# Mutations in a helical minibinder against a ferritin-like protein

The target was a ferritin-like domain-containing protein from Bacillales, possibly a single domain of it, and the binder was a 91-residue minibinder. All structures and changes in binding described here were computed, not measured.

Target sequence: MALVGELTAIRFYRRLMDMAPNAEHREQIEHAYKDEHKHYRMFAHLYFRLTGRRPDVQPMTVTFATYEEGLKKAFYDEVEAAELYRDTQLLTRSQTIRDIFYEAMTDEMEHAARFSFIYHQL

Starting binder sequence: SEEKKERLLLIHKEMMKALKEARRDARDIMERYREARKELRRVYSETGDEEKKEEPLEKIEEIQKEGREASREFRESMEELFEMAEEVKEQ

In silico complex, binder last:
Amino acid sequence: MALVGELTAIRFYRRLMDMAPNAEHREQIEHAYKDEHKHYRMFAHLYFRLTGRRPDVQPMTVTFATYEEGLKKAFYDEVEAAELYRDTQLLTRSQTIRDIFYEAMTDEMEHAARFSFIYHQL
Amino acid sequence: SEEKKERLLLIHKEMMKALKEARRDARDIMERYREARKELRRVYSETGDEEKKEEPLEKIEEIQKEGREASREFRESMEELFEMAEEVKEQ
């Protein structure tokens, strides 16, 4: 579930970066984009450690008509992800896994604020 | 308009405050959960008495509930602030 979400966000934010009207917006989105790559790598390594297998996941398609609609969706997605990762963090006995979800959670919280900021500049 | 920009900046400032508070709460909850898990492991290693295991387990469940409540509160605050900013922008 986390792997699909991270891969979906990578594709989604790449599209948003391509649609950004200026360098400031592109840079804010790029920060989140790079963090989603980091999260995907962390979760993929965790998946391999737990299962002995590499993940076999596909991203979901994110549909939106305008750049503004995309930023709004990104904001809500980030807030939802932060909640999900927090809830997941506190279900495990492993401190290593808790640390991974903690990092992803706090990154998602920050991303929500960034997306809100650039959305409301438009 | 200059008035709109100022109101939007104030709302963003409130978002940053909510973020800072949520990060502080997240760290506190994580640290308390870590300690509660250590205590549970200690009790399990020292005794077979199931009644002595109940208190550490209840503490873990309380922290888990606090975590879920904190996550919900953060999400609700952020969404409310986002919607407030949307209303200002459309005026």

The site was a mostly helical surface spanning target Glu68 to Leu122, where aromatic and methionine side chains lay among charged ones. Binder helices 1 and 2 both rested against it. Each variant was made from, and compared with, the best design up to that point, called the working design.

## 1. Phe82→Tyr

The interface with Phe82→Tyr was predicted to be worse than that of the working design. In helix 2, binder Phe82 packed against target Lys72, Phe75, Tyr76, Ser116, Tyr119 and His120. Tyrosine kept these neighbours but lost a backbone hydrogen bond to His120, while binder Glu83 lost its bond to target Tyr76. The added hydroxyl may have disturbed a close fit.

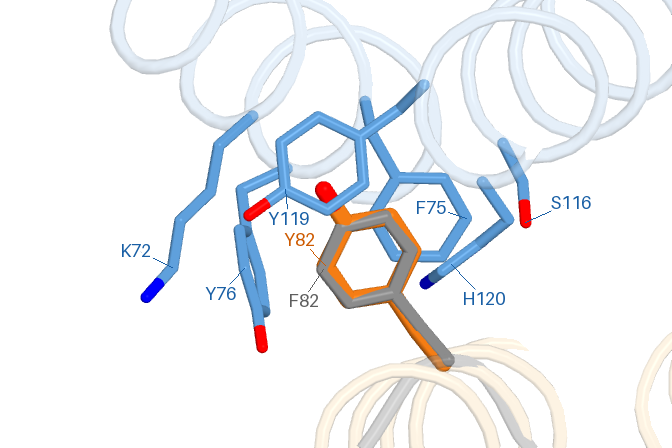
Phe82→Tyr among target Lys72, Phe75, Tyr76, Ser116, Tyr119 and His120, with the old side chain gray, the new one orange and target residues blue. In every panel, a dashed line is a polar contact in that particular model; the text follows the consensus of the predictions, so the two can differ.

## 2. Arg27→Lys

For binding the target, Arg27→Lys was predicted to be neutral, and it was not retained. Both cationic side chains only grazed target Tyr102 from helix 1.

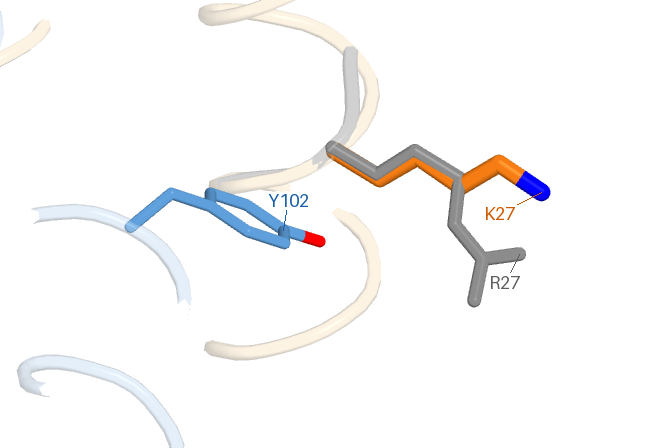
Arg27→Lys beside target Tyr102.

## 3. Phe82→Ala

Phe82→Ala produced far weaker predicted binding. Alanine reached only target Phe75, presumably leaving most of the ring's space empty. New hydrogen bonds from binder Arg23 and Tyr33 to the target backbone did not compensate.

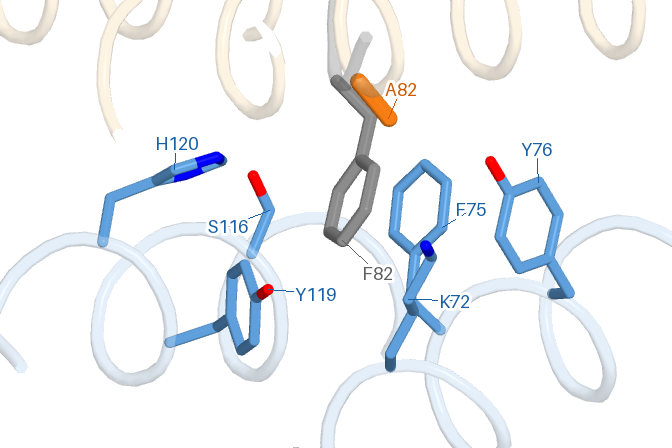
Phe82→Ala with target Lys72, Phe75, Tyr76, Ser116, Tyr119 and His120.

## 4. Arg23→Asp + Arg27→Glu + Arg75→Asn

The Arg23→Asp + Arg27→Glu + Arg75→Asn variant was modelled as an impaired binder. Position 23 in helix 1 lost its salt bridge to target Glu110, and position 75 in helix 2 traded a salt bridge to target Glu83 for a hydrogen bond. Position 27 stayed peripheral. Removing positive charge opposite acidic residues was a plausible cause, although no single mutation could be blamed.

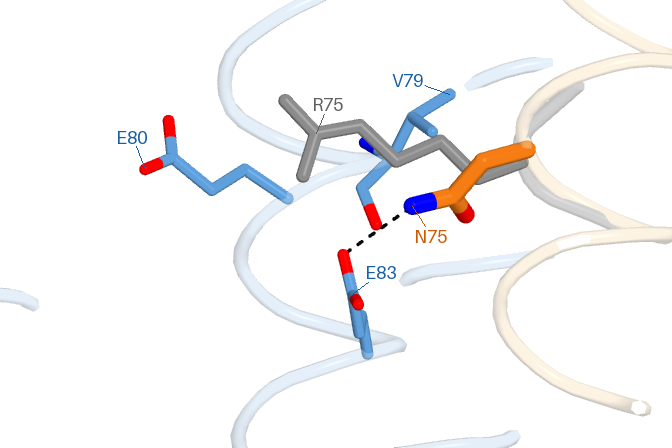
Arg75→Asn with target Val79, Glu80 and Glu83.

## 5. Ala26→Pro

With Ala26→Pro, the predicted interface fell below that of the working design. Proline packed against target Arg86 and Met105, which alanine had hardly reached, but binder Arg23 lost its salt bridge to target Glu110 and binder Met30 left target Tyr102. Proline lacks a backbone amide hydrogen and may have distorted helix 1.

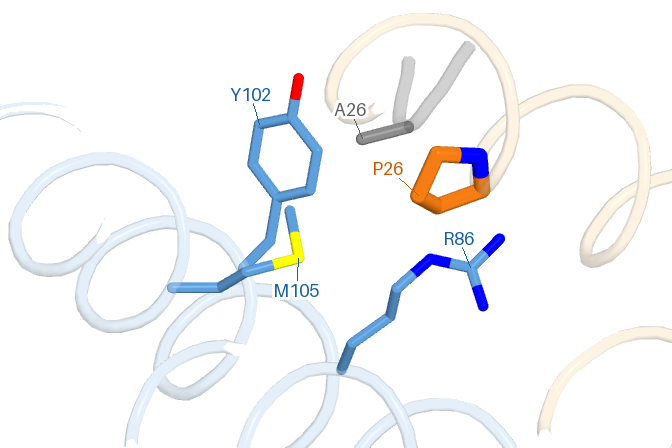
Ala26→Pro with target Arg86, Tyr102 and Met105.

## 6. Ser71→Ile

As far as predicted binding went, Ser71→Ile was beneficial, and it entered the working design. From helix 2, serine had touched target Glu83 and Arg86; isoleucine also reached Ala82, Met105 and Met109. The larger nonpolar side chain probably filled space beside the methionines. Binder Arg72 also gained a salt bridge to target Glu83, although helix 1 lost some contacts.

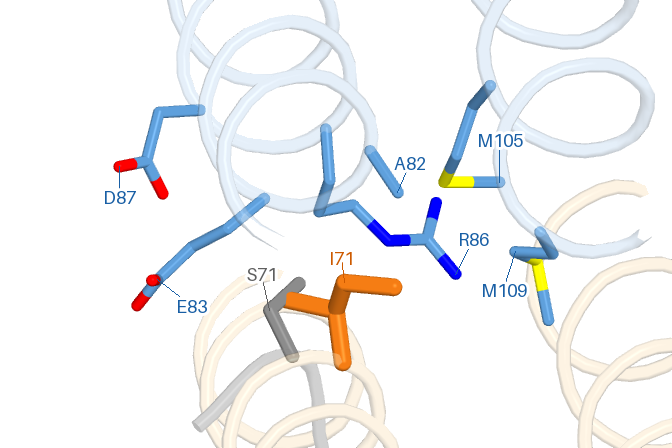
Ser71→Ile with target Ala82, Glu83, Arg86, Asp87, Met105 and Met109.

## 7. Met78→Ile

Met78→Ile gave weaker predicted binding. Methionine in helix 2 lay against target Phe75, Ala112 and Ala113, whereas isoleucine kept only Phe75. Reaching the two alanines apparently required a longer, more flexible chain.

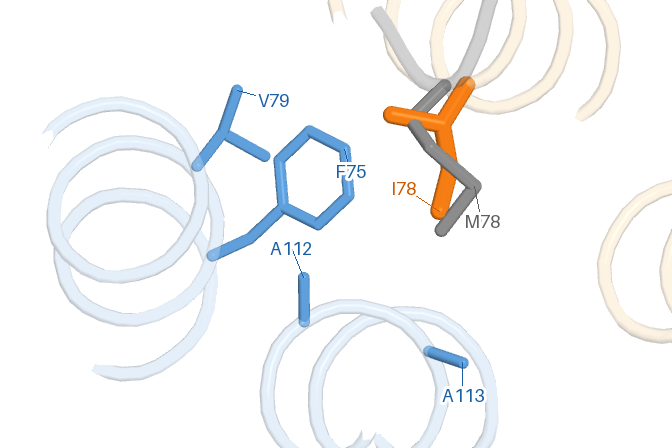
Met78→Ile with target Phe75, Val79, Ala112 and Ala113.

## 8. Arg68→Tyr + Glu86→Thr + Lys89→Arg

The Arg68→Tyr + Glu86→Thr + Lys89→Arg variant was predicted to be an improved binder and became the working design. All three positions lay in helix 2. Binder Tyr68 kept the packing on target Leu90 and added Asp87. Binder Thr86 exchanged glutamate's links to target Lys72 and Tyr119 for hydrogen bonds to His120. Binder Arg89 retained lysine's bond to the target Tyr119 backbone, bonded further to that residue and formed a salt bridge with target Glu68. The gain could not be assigned to one mutation.

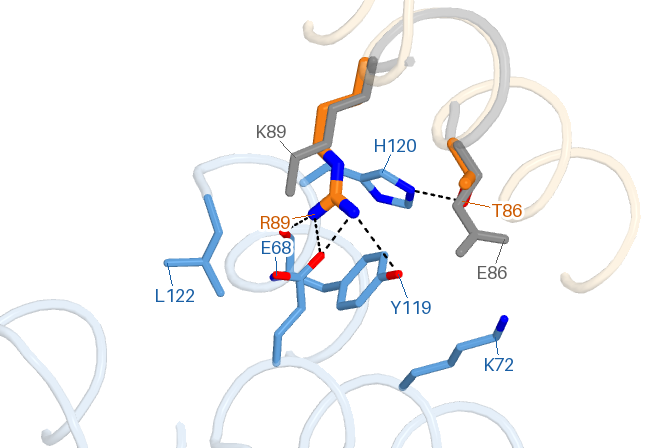
Lys89→Arg and Glu86→Thr with target Glu68, Lys72, Tyr119, His120 and Leu122.

## 9. Phe82→Trp

The interface computed for Phe82→Trp was poorer than that of the working design. Tryptophan contacted the same target residues as phenylalanine but, like tyrosine, lost the backbone hydrogen bond to His120. The pocket seemed to accommodate larger rings less well.

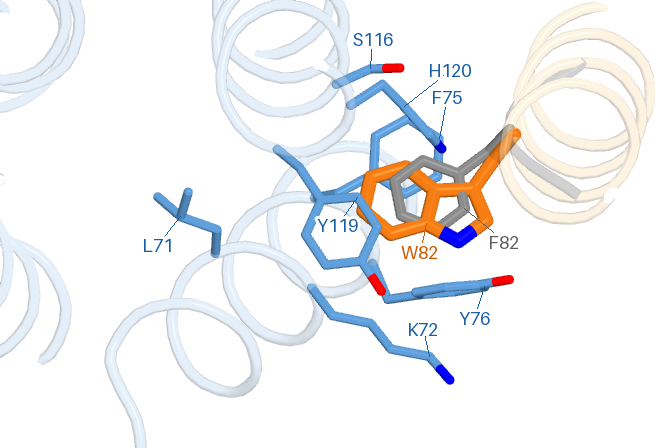
Phe82→Trp with target Leu71, Lys72, Phe75, Tyr76, Ser116, Tyr119 and His120.

## 10. Gly67→Asp + Arg72→Glu + Arg89→Gln

For target binding, Gly67→Asp + Arg72→Glu + Arg89→Gln was predicted to be strongly detrimental. Binder position 67 lost its backbone hydrogen bond to target Arg86. Binder position 72 lost salt bridges to target Glu83 and Asp87 and placed a like charge near Glu83. Binder Gln89 contacted target His120 but no longer held Glu68 or Tyr119. Any of these helix 2 changes could have contributed.

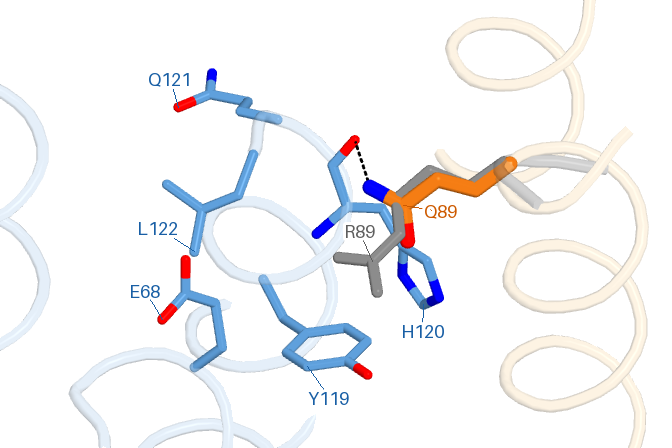
Arg89→Gln with target Glu68, Tyr119, His120, Gln121 and Leu122.

## 11. Arg34→Tyr

Arg34→Tyr left predicted binding essentially unaltered and was not carried forward. In helix 1, arginine had formed a salt bridge with target Asp99, while tyrosine only brushed target Gln95. That ion pair apparently contributed little.

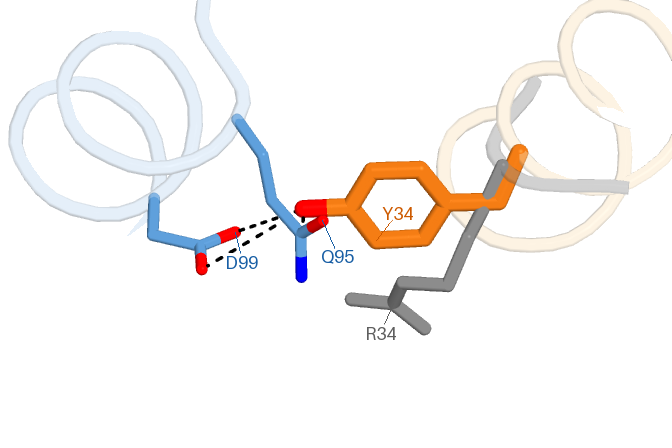
Arg34→Tyr with target Gln95 and Asp99.

## 12. Thr86→Asn

The Thr86→Asn variant was predicted to be a poorer binder. Asparagine still hydrogen-bonded to target His120, but the bond from the binder backbone was lost. Threonine may have positioned this end of helix 2 more favourably.

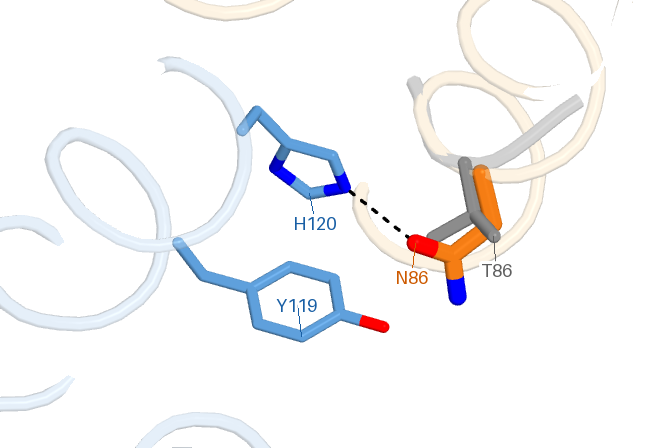
Thr86→Asn with target Tyr119 and His120.

## 13. Arg89→Asn

The modelled interface with Arg89→Asn was worse than that of the working design. Asparagine scarcely reached target His120 and lost both the salt bridge to target Glu68 and the hydrogen bonds to Tyr119. As with glutamine earlier, a shorter, neutral amide seemed unable to span these partners.

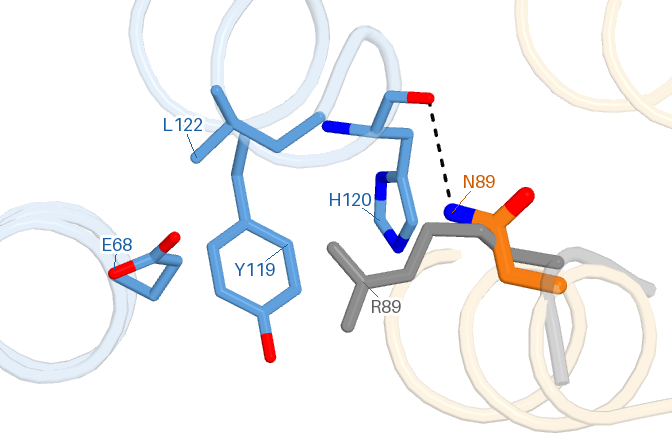
Arg89→Asn with target Glu68, Tyr119, His120 and Leu122.

## 14. Leu8→Glu

Where binding was concerned, Leu8→Glu was predicted to be detrimental. Either side chain in helix 1 made only marginal contact with target His120, so direct contacts did not explain the result. Elsewhere, binder Ala26 and Arg89 lost packing on target Tyr102 and His120, respectively.

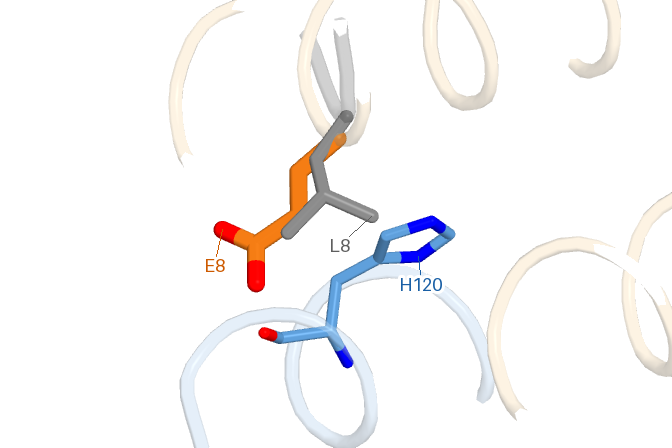
Leu8→Glu near target His120.

## 15. Phe82→Thr

Phe82→Thr produced far weaker predicted binding. The complex could not be modelled with confidence, so no new contacts could be assigned. As with alanine, a small side chain presumably could not replace the ring.

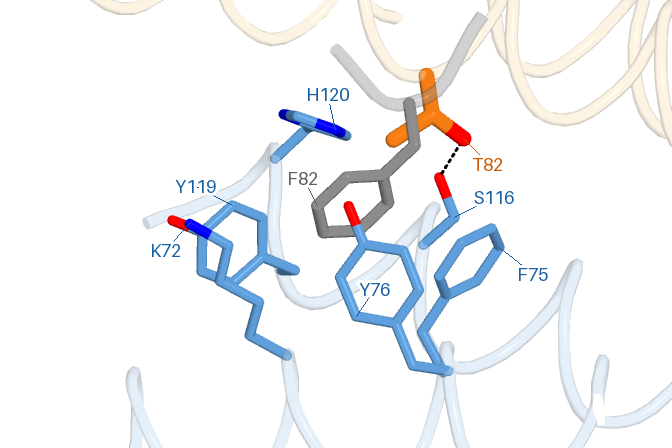
Phe82→Thr with target Lys72, Phe75, Tyr76, Ser116, Tyr119 and His120.

## 16. Ala26→Tyr

The Ala26→Tyr variant was modelled as an improved binder and became the working design. Alanine had packed only on target Tyr102. Tyrosine also covered target Arg86, Gln89 and Met105 and hydrogen-bonded to Gln89, while binder Arg23 gained a bond to the target Thr106 backbone. The ring probably filled available space without the backbone strain expected of proline.

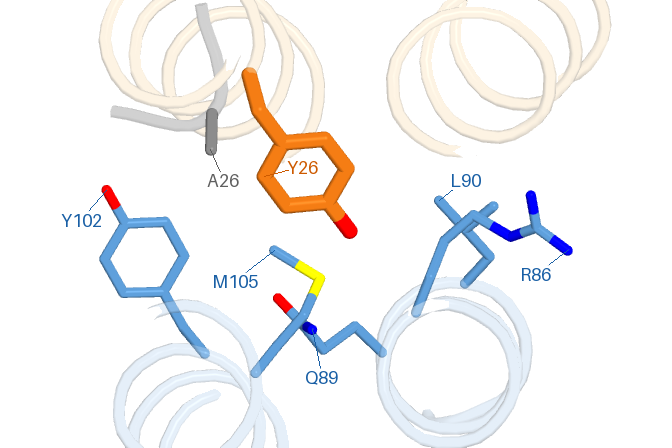
Ala26→Tyr with target Arg86, Gln89, Leu90, Tyr102 and Met105.

## 17. Arg23→Glu

The interface with Arg23→Glu was predicted to be far worse than that of the working design. Arginine had packed on target Thr106 and bonded to its backbone; glutamate, like aspartate earlier, made only glancing contacts. Binder Tyr26 also lost its bond to target Gln89. A carboxylate cannot donate a hydrogen bond to a backbone carbonyl and may have been repelled by target Asp107 and Glu110.

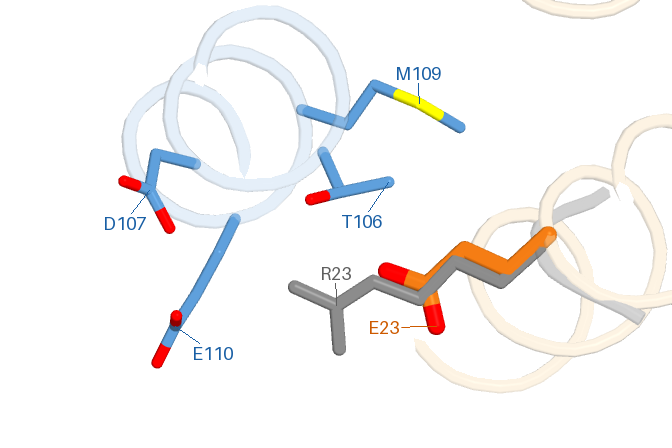
Arg23→Glu with target Thr106, Asp107, Met109 and Glu110.

## 18. Arg75→Met

For binding the target, Arg75→Met was predicted to be strongly detrimental. Arginine had packed on target Val79, Glu80 and Glu83 and formed a salt bridge with Glu83. The binder shifted, placing methionine against target Ala82, Glu83, Met105 and Met109 and rearranging the contacts of helix 1. The salt bridge, also absent with asparagine, may have helped hold the helices in register.

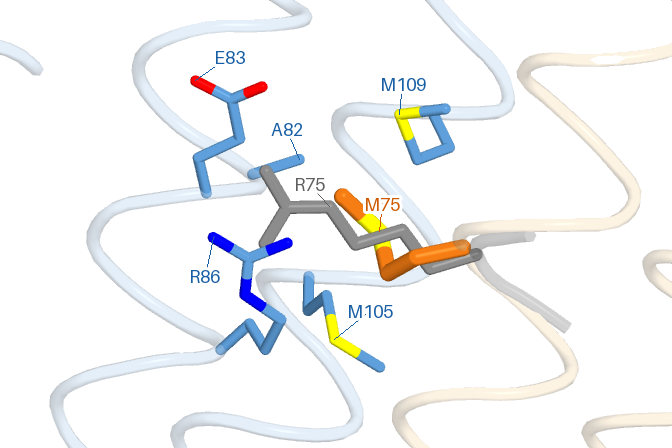
Arg75→Met with target Ala82, Glu83, Arg86, Met105 and Met109, the old binder laid onto the new pose.

## Final design and requirements of the site

The best design, variant 16, carried Ala26→Tyr + Arg68→Tyr + Ser71→Ile + Glu86→Thr + Lys89→Arg. It was predicted to bind far better than the starting design, with a confidently modelled interface.

Final binder sequence: SEEKKERLLLIHKEMMKALKEARRDYRDIMERYREARKELRRVYSETGDEEKKEEPLEKIEEIQKEGYEAIREFRESMEELFEMATEVREQ

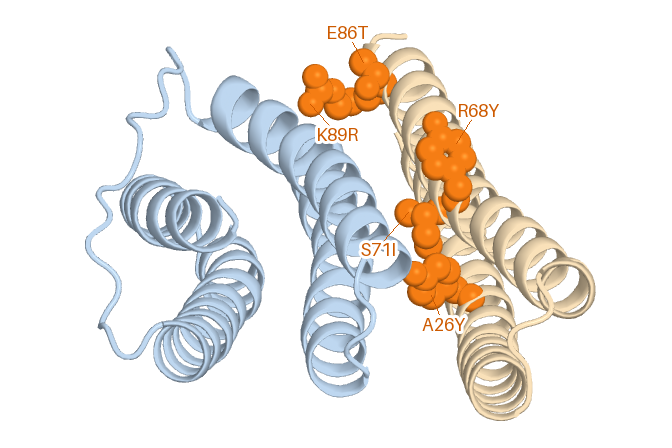
The final complex, with the target pale blue, the binder pale orange and side chains differing from the start as orange spheres.

The predictions favoured well-fitted packing at four binder positions: phenylalanine at 82 among the target's aromatic residues, methionine at 78 reaching target Ala112 and Ala113, isoleucine at 71 beside target Met105 and Met109, and tyrosine at 26 between target Gln89 and Tyr102. Around these, they favoured binder arginines at 23, facing target Thr106, at 75, paired with target Glu83, and at 89, spanning target Glu68 and Tyr119. Threonine at binder 86 suited target His120. Support for binder Tyr68 and Arg72 came only from combined mutations, and positions 27 and 34 tolerated the single substitutions tested.

The predictions argued against smaller side chains or larger rings at binder 82, proline at 26, isoleucine at 78, acidic residues at 8 or 23, and neutral replacements for the arginines at 75 and 89.